Scientist: The target is a peptidase S24-like protein from Paenibacillus, possibly one domain of it: MGKFFYRVNDDGMSGDYIHDGDLVLISETQYVSPNEISAIASDLDISRILLRRVTTDGSVYILVPSNPEYELESREEILVVGKVIKKVI

The starting nanobody, numbered sequentially along its chain, is: QVQLQESGGGLVQPGGSLRLSCAASGTTVSSTSMGWYRQAPGKERELVASILVLGGEIYAESVEGRFTISRDNVKNTLYLQMNSLKPEDTAMYYCRDYGSKSWGQGTQVTVSS

Computed backbone of the complex, before any changes:
């Protein structure tokens, strides 16, 4: 299980004090836990990562930002690449 | 028009408990995703917990295992049960309705010895 640094590219997790441009440490995993911040790839190109909490609500995944100005999103499929374990800065 | 009114805040010693309430009107608490946020002076508003339409629950890591979000559909009220309170939980607590993007006016929680 690897770990990698990632430069955050939106403000969706500002309710966890994670802002656009921050550096976070991500632990690789394909699994989700609703209370952890998951790293979600948008497609096969894992260079486009979104940080959100993820849980199921019925038969779909719900991506939950902690920034109240961002919308909750539902998706039928997700590609999980990791989880945030530390904000470096 | 959605209106949310928080109550139940107060002064409590470390290790104590409080239950916050958010009475809703203009919406049904079971038909929308809702959450609790908090803001201490000089800090940004941070997520505490969310509850989704079908009952999924999200908690910030700092409160997981100590706080429980719930709702009462008969009273149309969202709750936050806060146990094992710590000084760092001191903040104004706000109710959020994600569907209407509405906020309550907040209720103060102060944890001090």
């Amino acid at each position: 299980m690897g770990k990698f640094f990632y430069r955050v590219n939106d403000d969706g997790m500002s309710g966890d004090y994670i802002h656009d441009g921050d550096l976070v440490l991500i632990s690789e995993t394909q699994y989700v836990s609703p209370n952890e911040i998951s790293a979600i790839a948008s497609d096969l190109d894992i260079s486009r990562i979104l940080l959100r909490r993820v849980t199921t609500d019925g038969s779909v995944y719900i991506l939950v930002p902690s920034n109240p100005e961002y919308e909750l999103e539902s998706r039928e499929e997700i590609l999980v690449v990791g989880k945030v374990i530390k904000k470096v800065i | 028009q959605v209106q949310l009114q928080e109550s139940g805040g107060g002064l409590v010693q470390p290790g104590g408990s409080l239950r916050l309430s958010c009475a809703a009107s203009g919406t049904t608490v079971s038909s929308t995703s809702m959450g609790w946020y908090r803001q201490a002076p000089g800090k940004e508003r941070e997520l505490v917990a969310s509850i989704l339409v079908l009952g999924g629950e999200i908690y910030a890591e700092s409160v997981e295992g100590r706080f429980t979000i719930s709702r009462d559909n008969v009273k149309n009220t969202l709750y936050l049960q806060m146990n094992s309170l710590k000084p760092e939980d001191t903040a104004m607590y706000y109710c959020r309705d994600y569907g209407s993007k509405s906020w309550g006016q907040g209720t103060q929680v102060t944890v001090s010895s």

Colleague: All the structures and effects on binding here come from computation, not experiment.

Scientist: What happens with L54R in the nanobody's CDR2 and Y98R in its CDR3?

Colleague: The pair is predicted to diminish binding sharply. In the starting design, Leu54 rests against the target's Asp57 and hydrogen-bonds to it through the backbone, while Tyr98 touches the target's Leu72. The mutant has no reliable pose. Two new positive charges may suit these packing sites poorly, but their effects can't be separated.

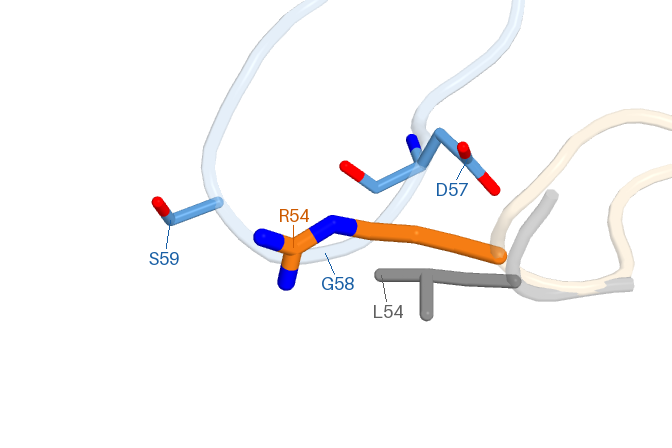
L54R overlaid on the starting pose near target Asp57, with the old side chain gray, the new one orange and target residues blue. In every panel, a dashed line is a polar contact in that particular model; the description keeps to bonds found in a majority of the models.

Scientist: What about S33N, in CDR1?

Colleague: It outperforms the start in silico and becomes the working design. Serine and asparagine both only graze the target's Leu72, so the local contact doesn't explain the gain. Elsewhere, the binder's Arg96 gains a salt bridge to target Glu69, while CDR2 loses some contacts with target Asp57 and Pro34. The nanobody may be settling slightly differently.

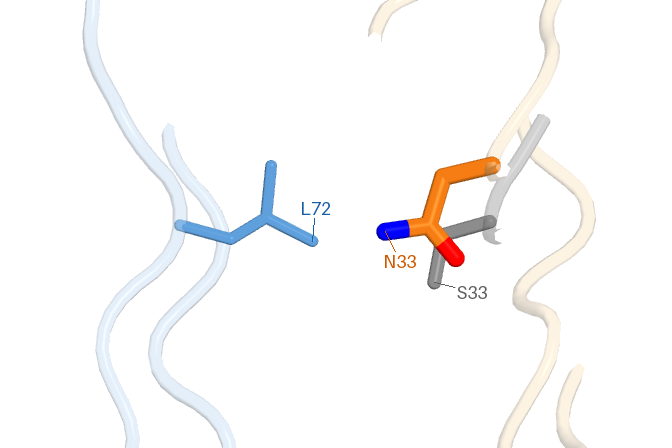
S33N beside the target's Leu72.

Scientist: With Asn33 in place, how does Y98V do?

Colleague: It underperforms badly in silico. Tyr98 only brushes the target's Pro68 in the working design, yet valine leaves no dependable pose. The ring may matter more than that light contact suggests, perhaps by filling space or supporting CDR3.

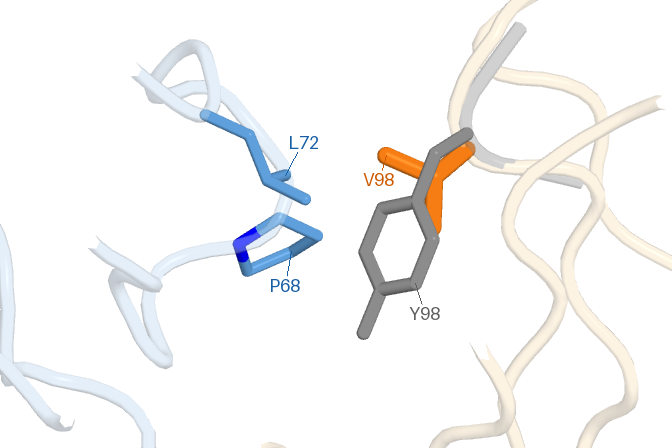
Y98V overlaid on the earlier pose, with target Pro68 and Leu72.

Scientist: And Y59N in CDR2, together with K101R in CDR3?

Colleague: Predicted binding is essentially unchanged, so neither is kept. The binder's residue 59 hydrogen-bonds to target Asn35 through its backbone, which asparagine does too. Lys101 forms a salt bridge with target Glu71, and arginine's broader charged group reaches Glu69 as well. That extra bridge brings the pair no net advantage.

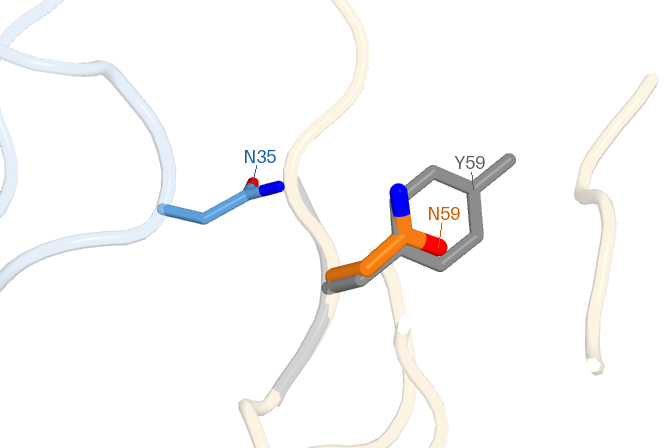
Y59N beside the target's Asn35.

Scientist: What comes of L52Y and Y59H, both in CDR2?

Colleague: They are predicted to diminish binding severely. The binder's Leu52 lightly touches target Thr55, Ile62, Val64 and Leu72, a largely nonpolar patch formed mostly by strands. Tyrosine might crowd it, or histidine might disturb the backbone bond to target Asn35. With no credible pose, I can't tell.

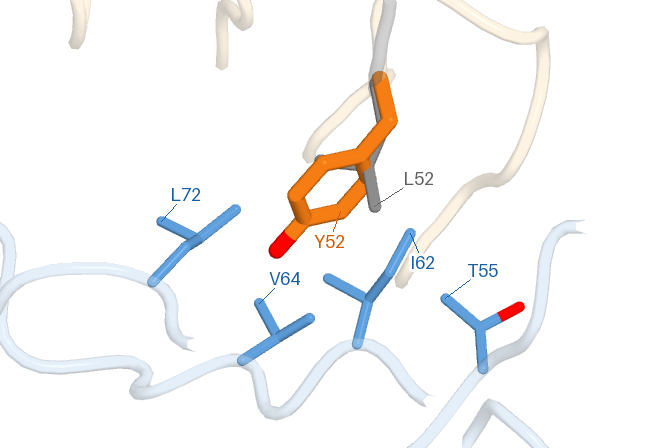
L52Y overlaid on the earlier pose, with target Thr55, Ile62, Val64 and Leu72.

Scientist: How about I58L in CDR2 with Y98W?

Colleague: This mutant falls far behind the working design in silico. The binder's Ile58 sits against target Val64, and Tyr98 skims target Pro68. Leucine keeps isoleucine's size but moves the branch, while tryptophan enlarges the ring. Either could upset the fit, and the placement is too uncertain to show new contacts.

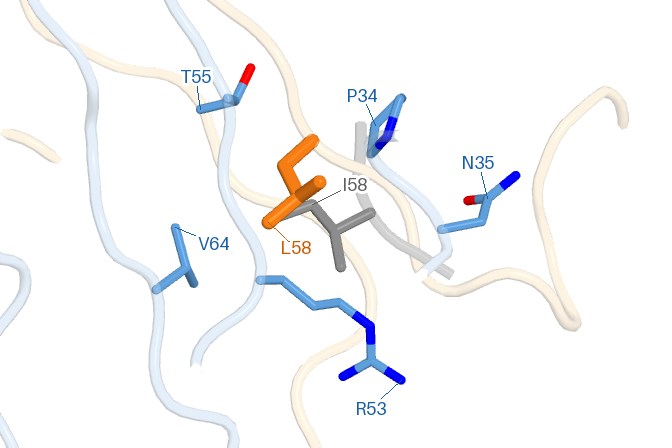
I58L with target Pro34, Asn35, Arg53, Thr55 and Val64.

Scientist: Suppose we take Y59L with R96S, in CDR3.

Colleague: That is predicted to diminish binding. Leu59 keeps the backbone bond to target Asn35. Arg96 lies against target Pro68, hydrogen-bonds to its backbone and pairs with Glu69, whereas the short serine hardly reaches Pro68. Those losses are a tempting explanation, but the leucine could also be responsible.

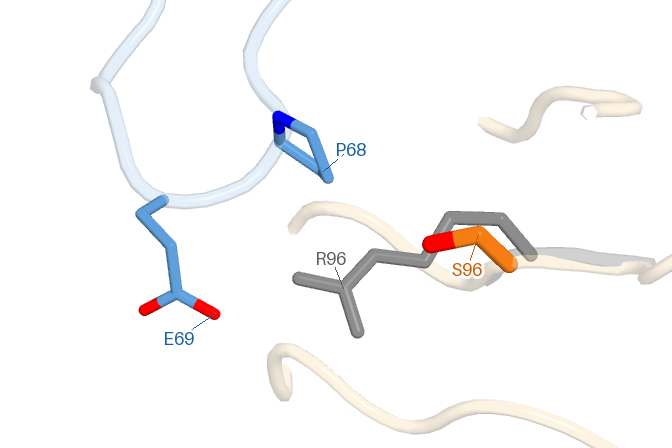
R96S near the target's Pro68 and Glu69.

Scientist: What does Y98A do?

Colleague: Predicted binding drops steeply. Alanine removes the ring that skims target Pro68, and no convincing pose remains. Together with the valine result, this suggests that a small aliphatic side chain can't stand in for the binder's Tyr98.

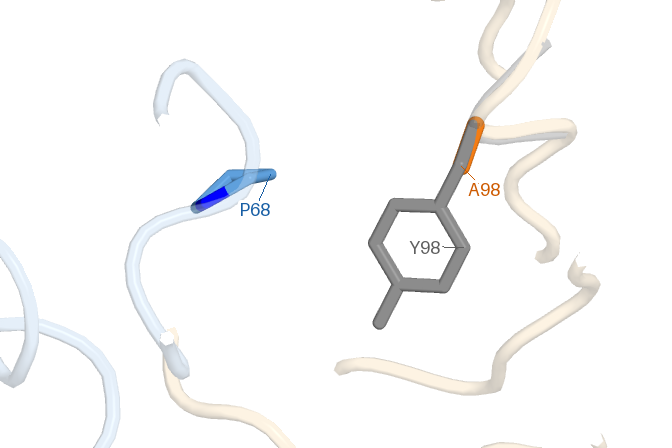
Y98A overlaid on the earlier pose, with target Pro68.

Scientist: And L52Y combined with I58V?

Colleague: The combination underperforms heavily in silico, with no settled pose. Both binder positions face the target's Val64, Leu52 loosely and Ile58 more closely. Adding bulk at one and trimming the other evidently doesn't balance out, though I can't apportion the loss.

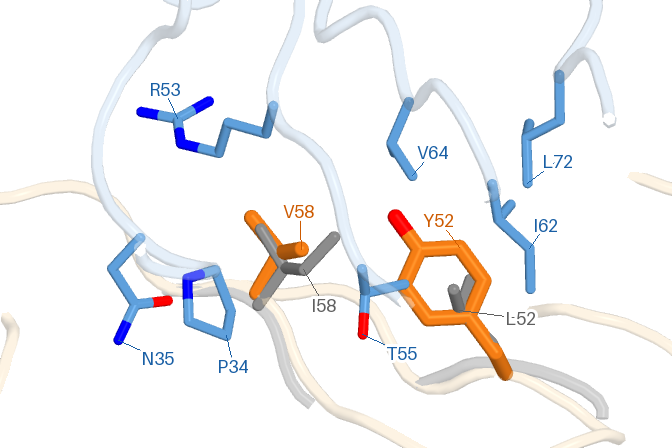
L52Y and I58V overlaid on the earlier pose, with target residues including Thr55, Ile62 and Val64.

Scientist: What about Y98W by itself?

Colleague: It performs on a par with the working design in silico, so tyrosine stays. Tryptophan lies against target Pro68 and Leu72, where tyrosine only grazes Pro68. A large aromatic ring seems sufficient, with no reward for the added contact. This also suggests that the earlier I58L and Y98W mutant suffers from the leucine, or from the combination.

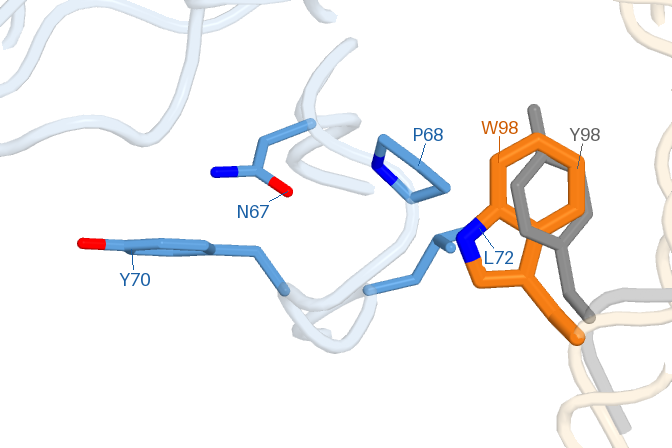
Y98W with target Asn67, Pro68, Tyr70 and Leu72.

Scientist: How does L52Y fare alongside Y59S?

Colleague: A large loss of binding is predicted. Without a trustworthy pose, I can't follow Leu52's light contacts or Tyr59's bond to target Asn35. Every mutant carrying L52Y has behaved this way, which points to crowding near target Ile62 and Val64, although tyrosine is never tested there alone.

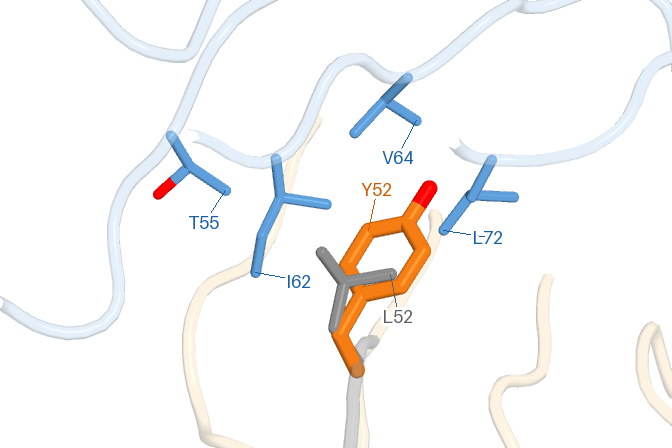
L52Y overlaid on the earlier pose beside target Thr55, Ile62, Val64 and Leu72.

Scientist: And I58W?

Colleague: That single replacement is predicted to diminish binding greatly. The binder's Ile58 fits against target Val64, but the model finds no secure placement with tryptophan. Since leucine and valine also appear in much poorer mutants, I infer that this spot needs isoleucine's shape, and that being hydrophobic isn't enough.

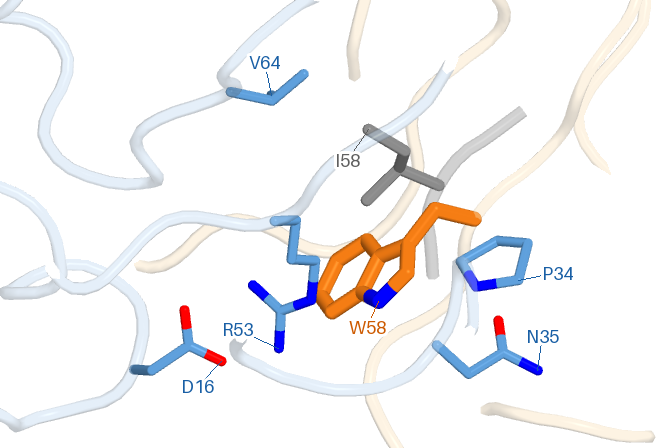
I58W with target Asp16, Pro34, Asn35, Arg53 and Val64.

Scientist: What is the effect of V53T, in CDR2?

Colleague: It makes no real difference in silico and isn't kept. Neither valine nor threonine holds a lasting contact with the target. They have similar shapes, so exchanging a methyl for a hydroxyl probably leaves the loop much as it is.

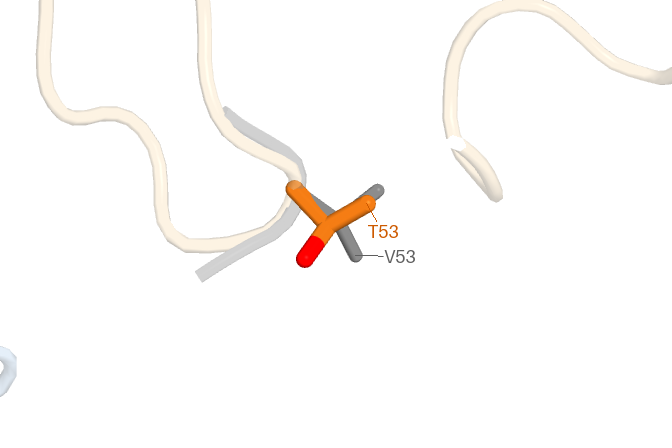
V53T, with no target residue close enough to draw.

Scientist: What about G55P in CDR2 with R96V?

Colleague: Together they are predicted to boost binding, and both enter the working design. The binder's Gly55 has no stable contact, while proline just reaches target Thr55 and may stiffen the loop. Val96 gives up all of arginine's contacts with target Pro68 and Glu69. Neither replacement can take the credit alone, but those arginine contacts are dispensable here, which weakens them as the explanation for the R96S mutant.

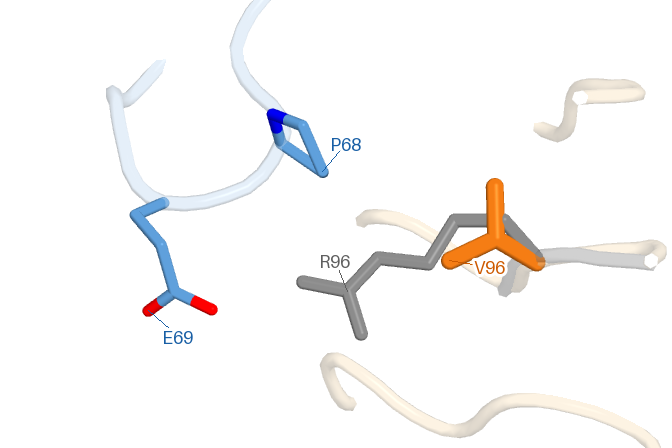
R96V near the target's Pro68 and Glu69.

Scientist: From there, what do T32V in CDR1 and L52V do?

Colleague: This mutant outperforms the working design in silico and takes its place. The binder's residue 32 has no persistent target contact either way. Leu52 only brushes target Thr55, Val64 and Leu72, whereas Val52 nestles against Ile62. The binder's Pro55 now presses on target Thr55 and Thr56, and Ile58 on Thr55, though Leu54 leaves Ile62. The smaller valine may let CDR2 seat more closely on the strands, but T32V could contribute indirectly.

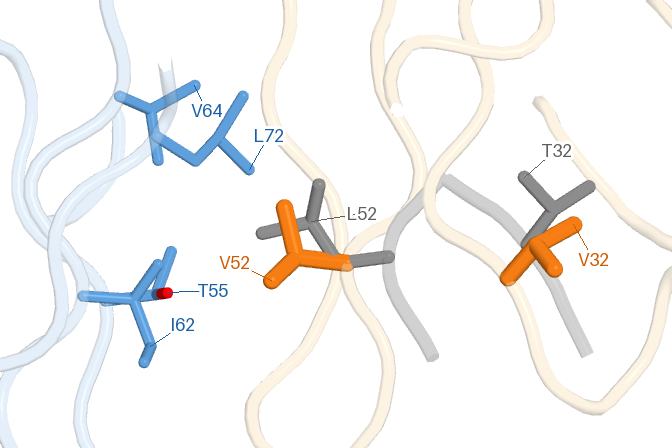
L52V and T32V, with target Thr55, Ile62, Val64 and Leu72.

Scientist: How does E57R, in CDR2, compare?

Colleague: Binding is predicted to stay about level, so glutamate remains. The binder's Glu57 grazes target Pro34 and Asn35, and arginine grazes only Asn35. Its Lys101 also trades a hydrogen bond to the backbone of target Pro68 for contact with Glu69. Position 57 seems too peripheral for a charge reversal to matter.

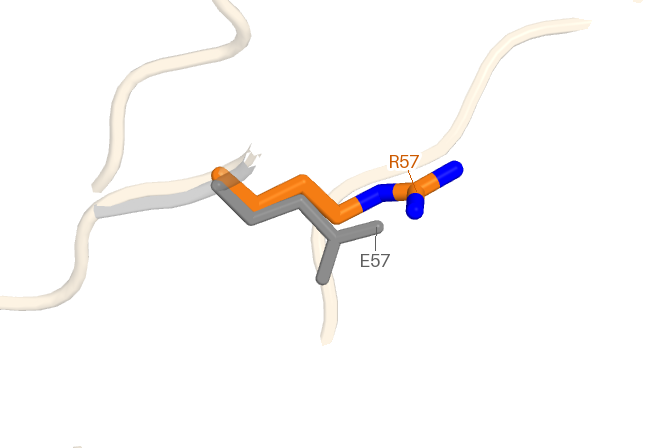
E57R, with no target residue near enough to be shown.

Scientist: And Y59H alone?

Colleague: It underperforms in silico, so Tyr59 stays. Histidine preserves the backbone hydrogen bond to target Asn35, and the contacts don't explain the loss. The side chain appears to matter, though not simply through size, since the mutant with the smaller asparagine and K101R holds level.

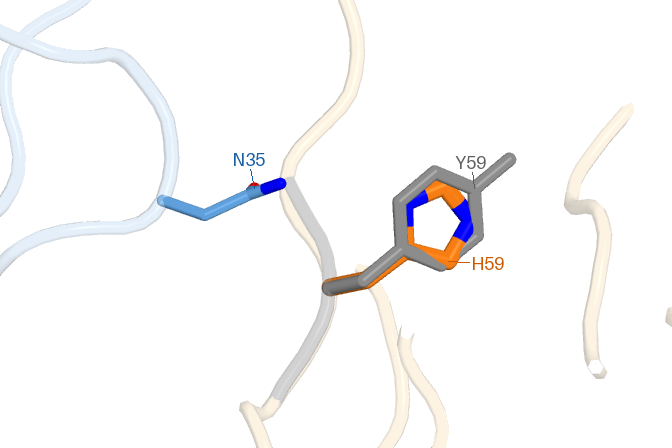
Y59H beside the target's Asn35.

Scientist: Which design comes out best overall?

Colleague: The one carrying T32V, S33N, L52V, G55P and R96V. It far outperforms the start in silico, and its interface is predicted with confidence: QVQLQESGGGLVQPGGSLRLSCAASGTTVSSVNMGWYRQAPGKERELVASIVVLPGEIYAESVEGRFTISRDNVKNTLYLQMNSLKPEDTAMYYCVDYGSKSWGQGTQVTVSS

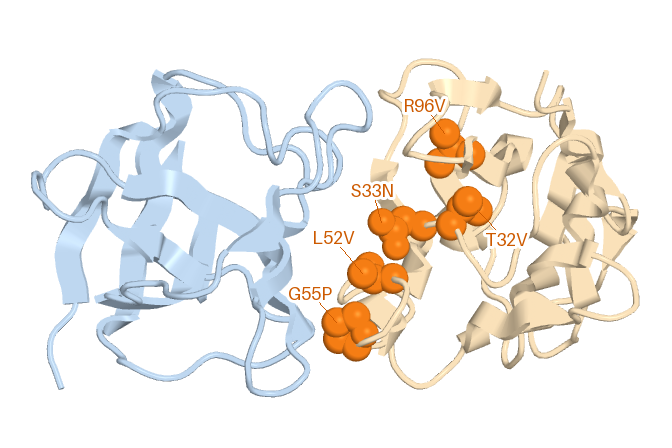
The final complex, with the target pale blue, the binder pale orange and side chains that differ from the start as orange spheres.

Scientist: So what does this target want from a binder?

Colleague: The predictions favor compact, nonpolar CDR2 side chains against its strands: Val52 on target Ile62, Pro55 on Thr55 and Thr56, and Ile58 on Arg53, Thr55 and Val64. They also favor a large aromatic at binder position 98, over target Pro68 and Leu72, with Asn33 against Leu72 too. Lysine or arginine at 101 can pair with target Glu71, and Tyr59 supplies a backbone bond to target Asn35.

The framework carries much of the modelled interface, though no replacement tests it. Tyr37 and Trp103 lie against target Pro68, and Tyr37 hydrogen-bonds to the backbone of Ser66. Glu44 and Glu46 engage target His19 and Tyr17, Leu47 makes a backbone bond with Gly15, and Glu64 hydrogen-bonds to Asn35.

The predictions argue against small side chains at 98, tryptophan at 58 and histidine at 59. On evidence from paired replacements, they also discourage tyrosine at 52 and even conservative changes to Ile58. Close fit appears to count for more here than extra bulk or salt bridges.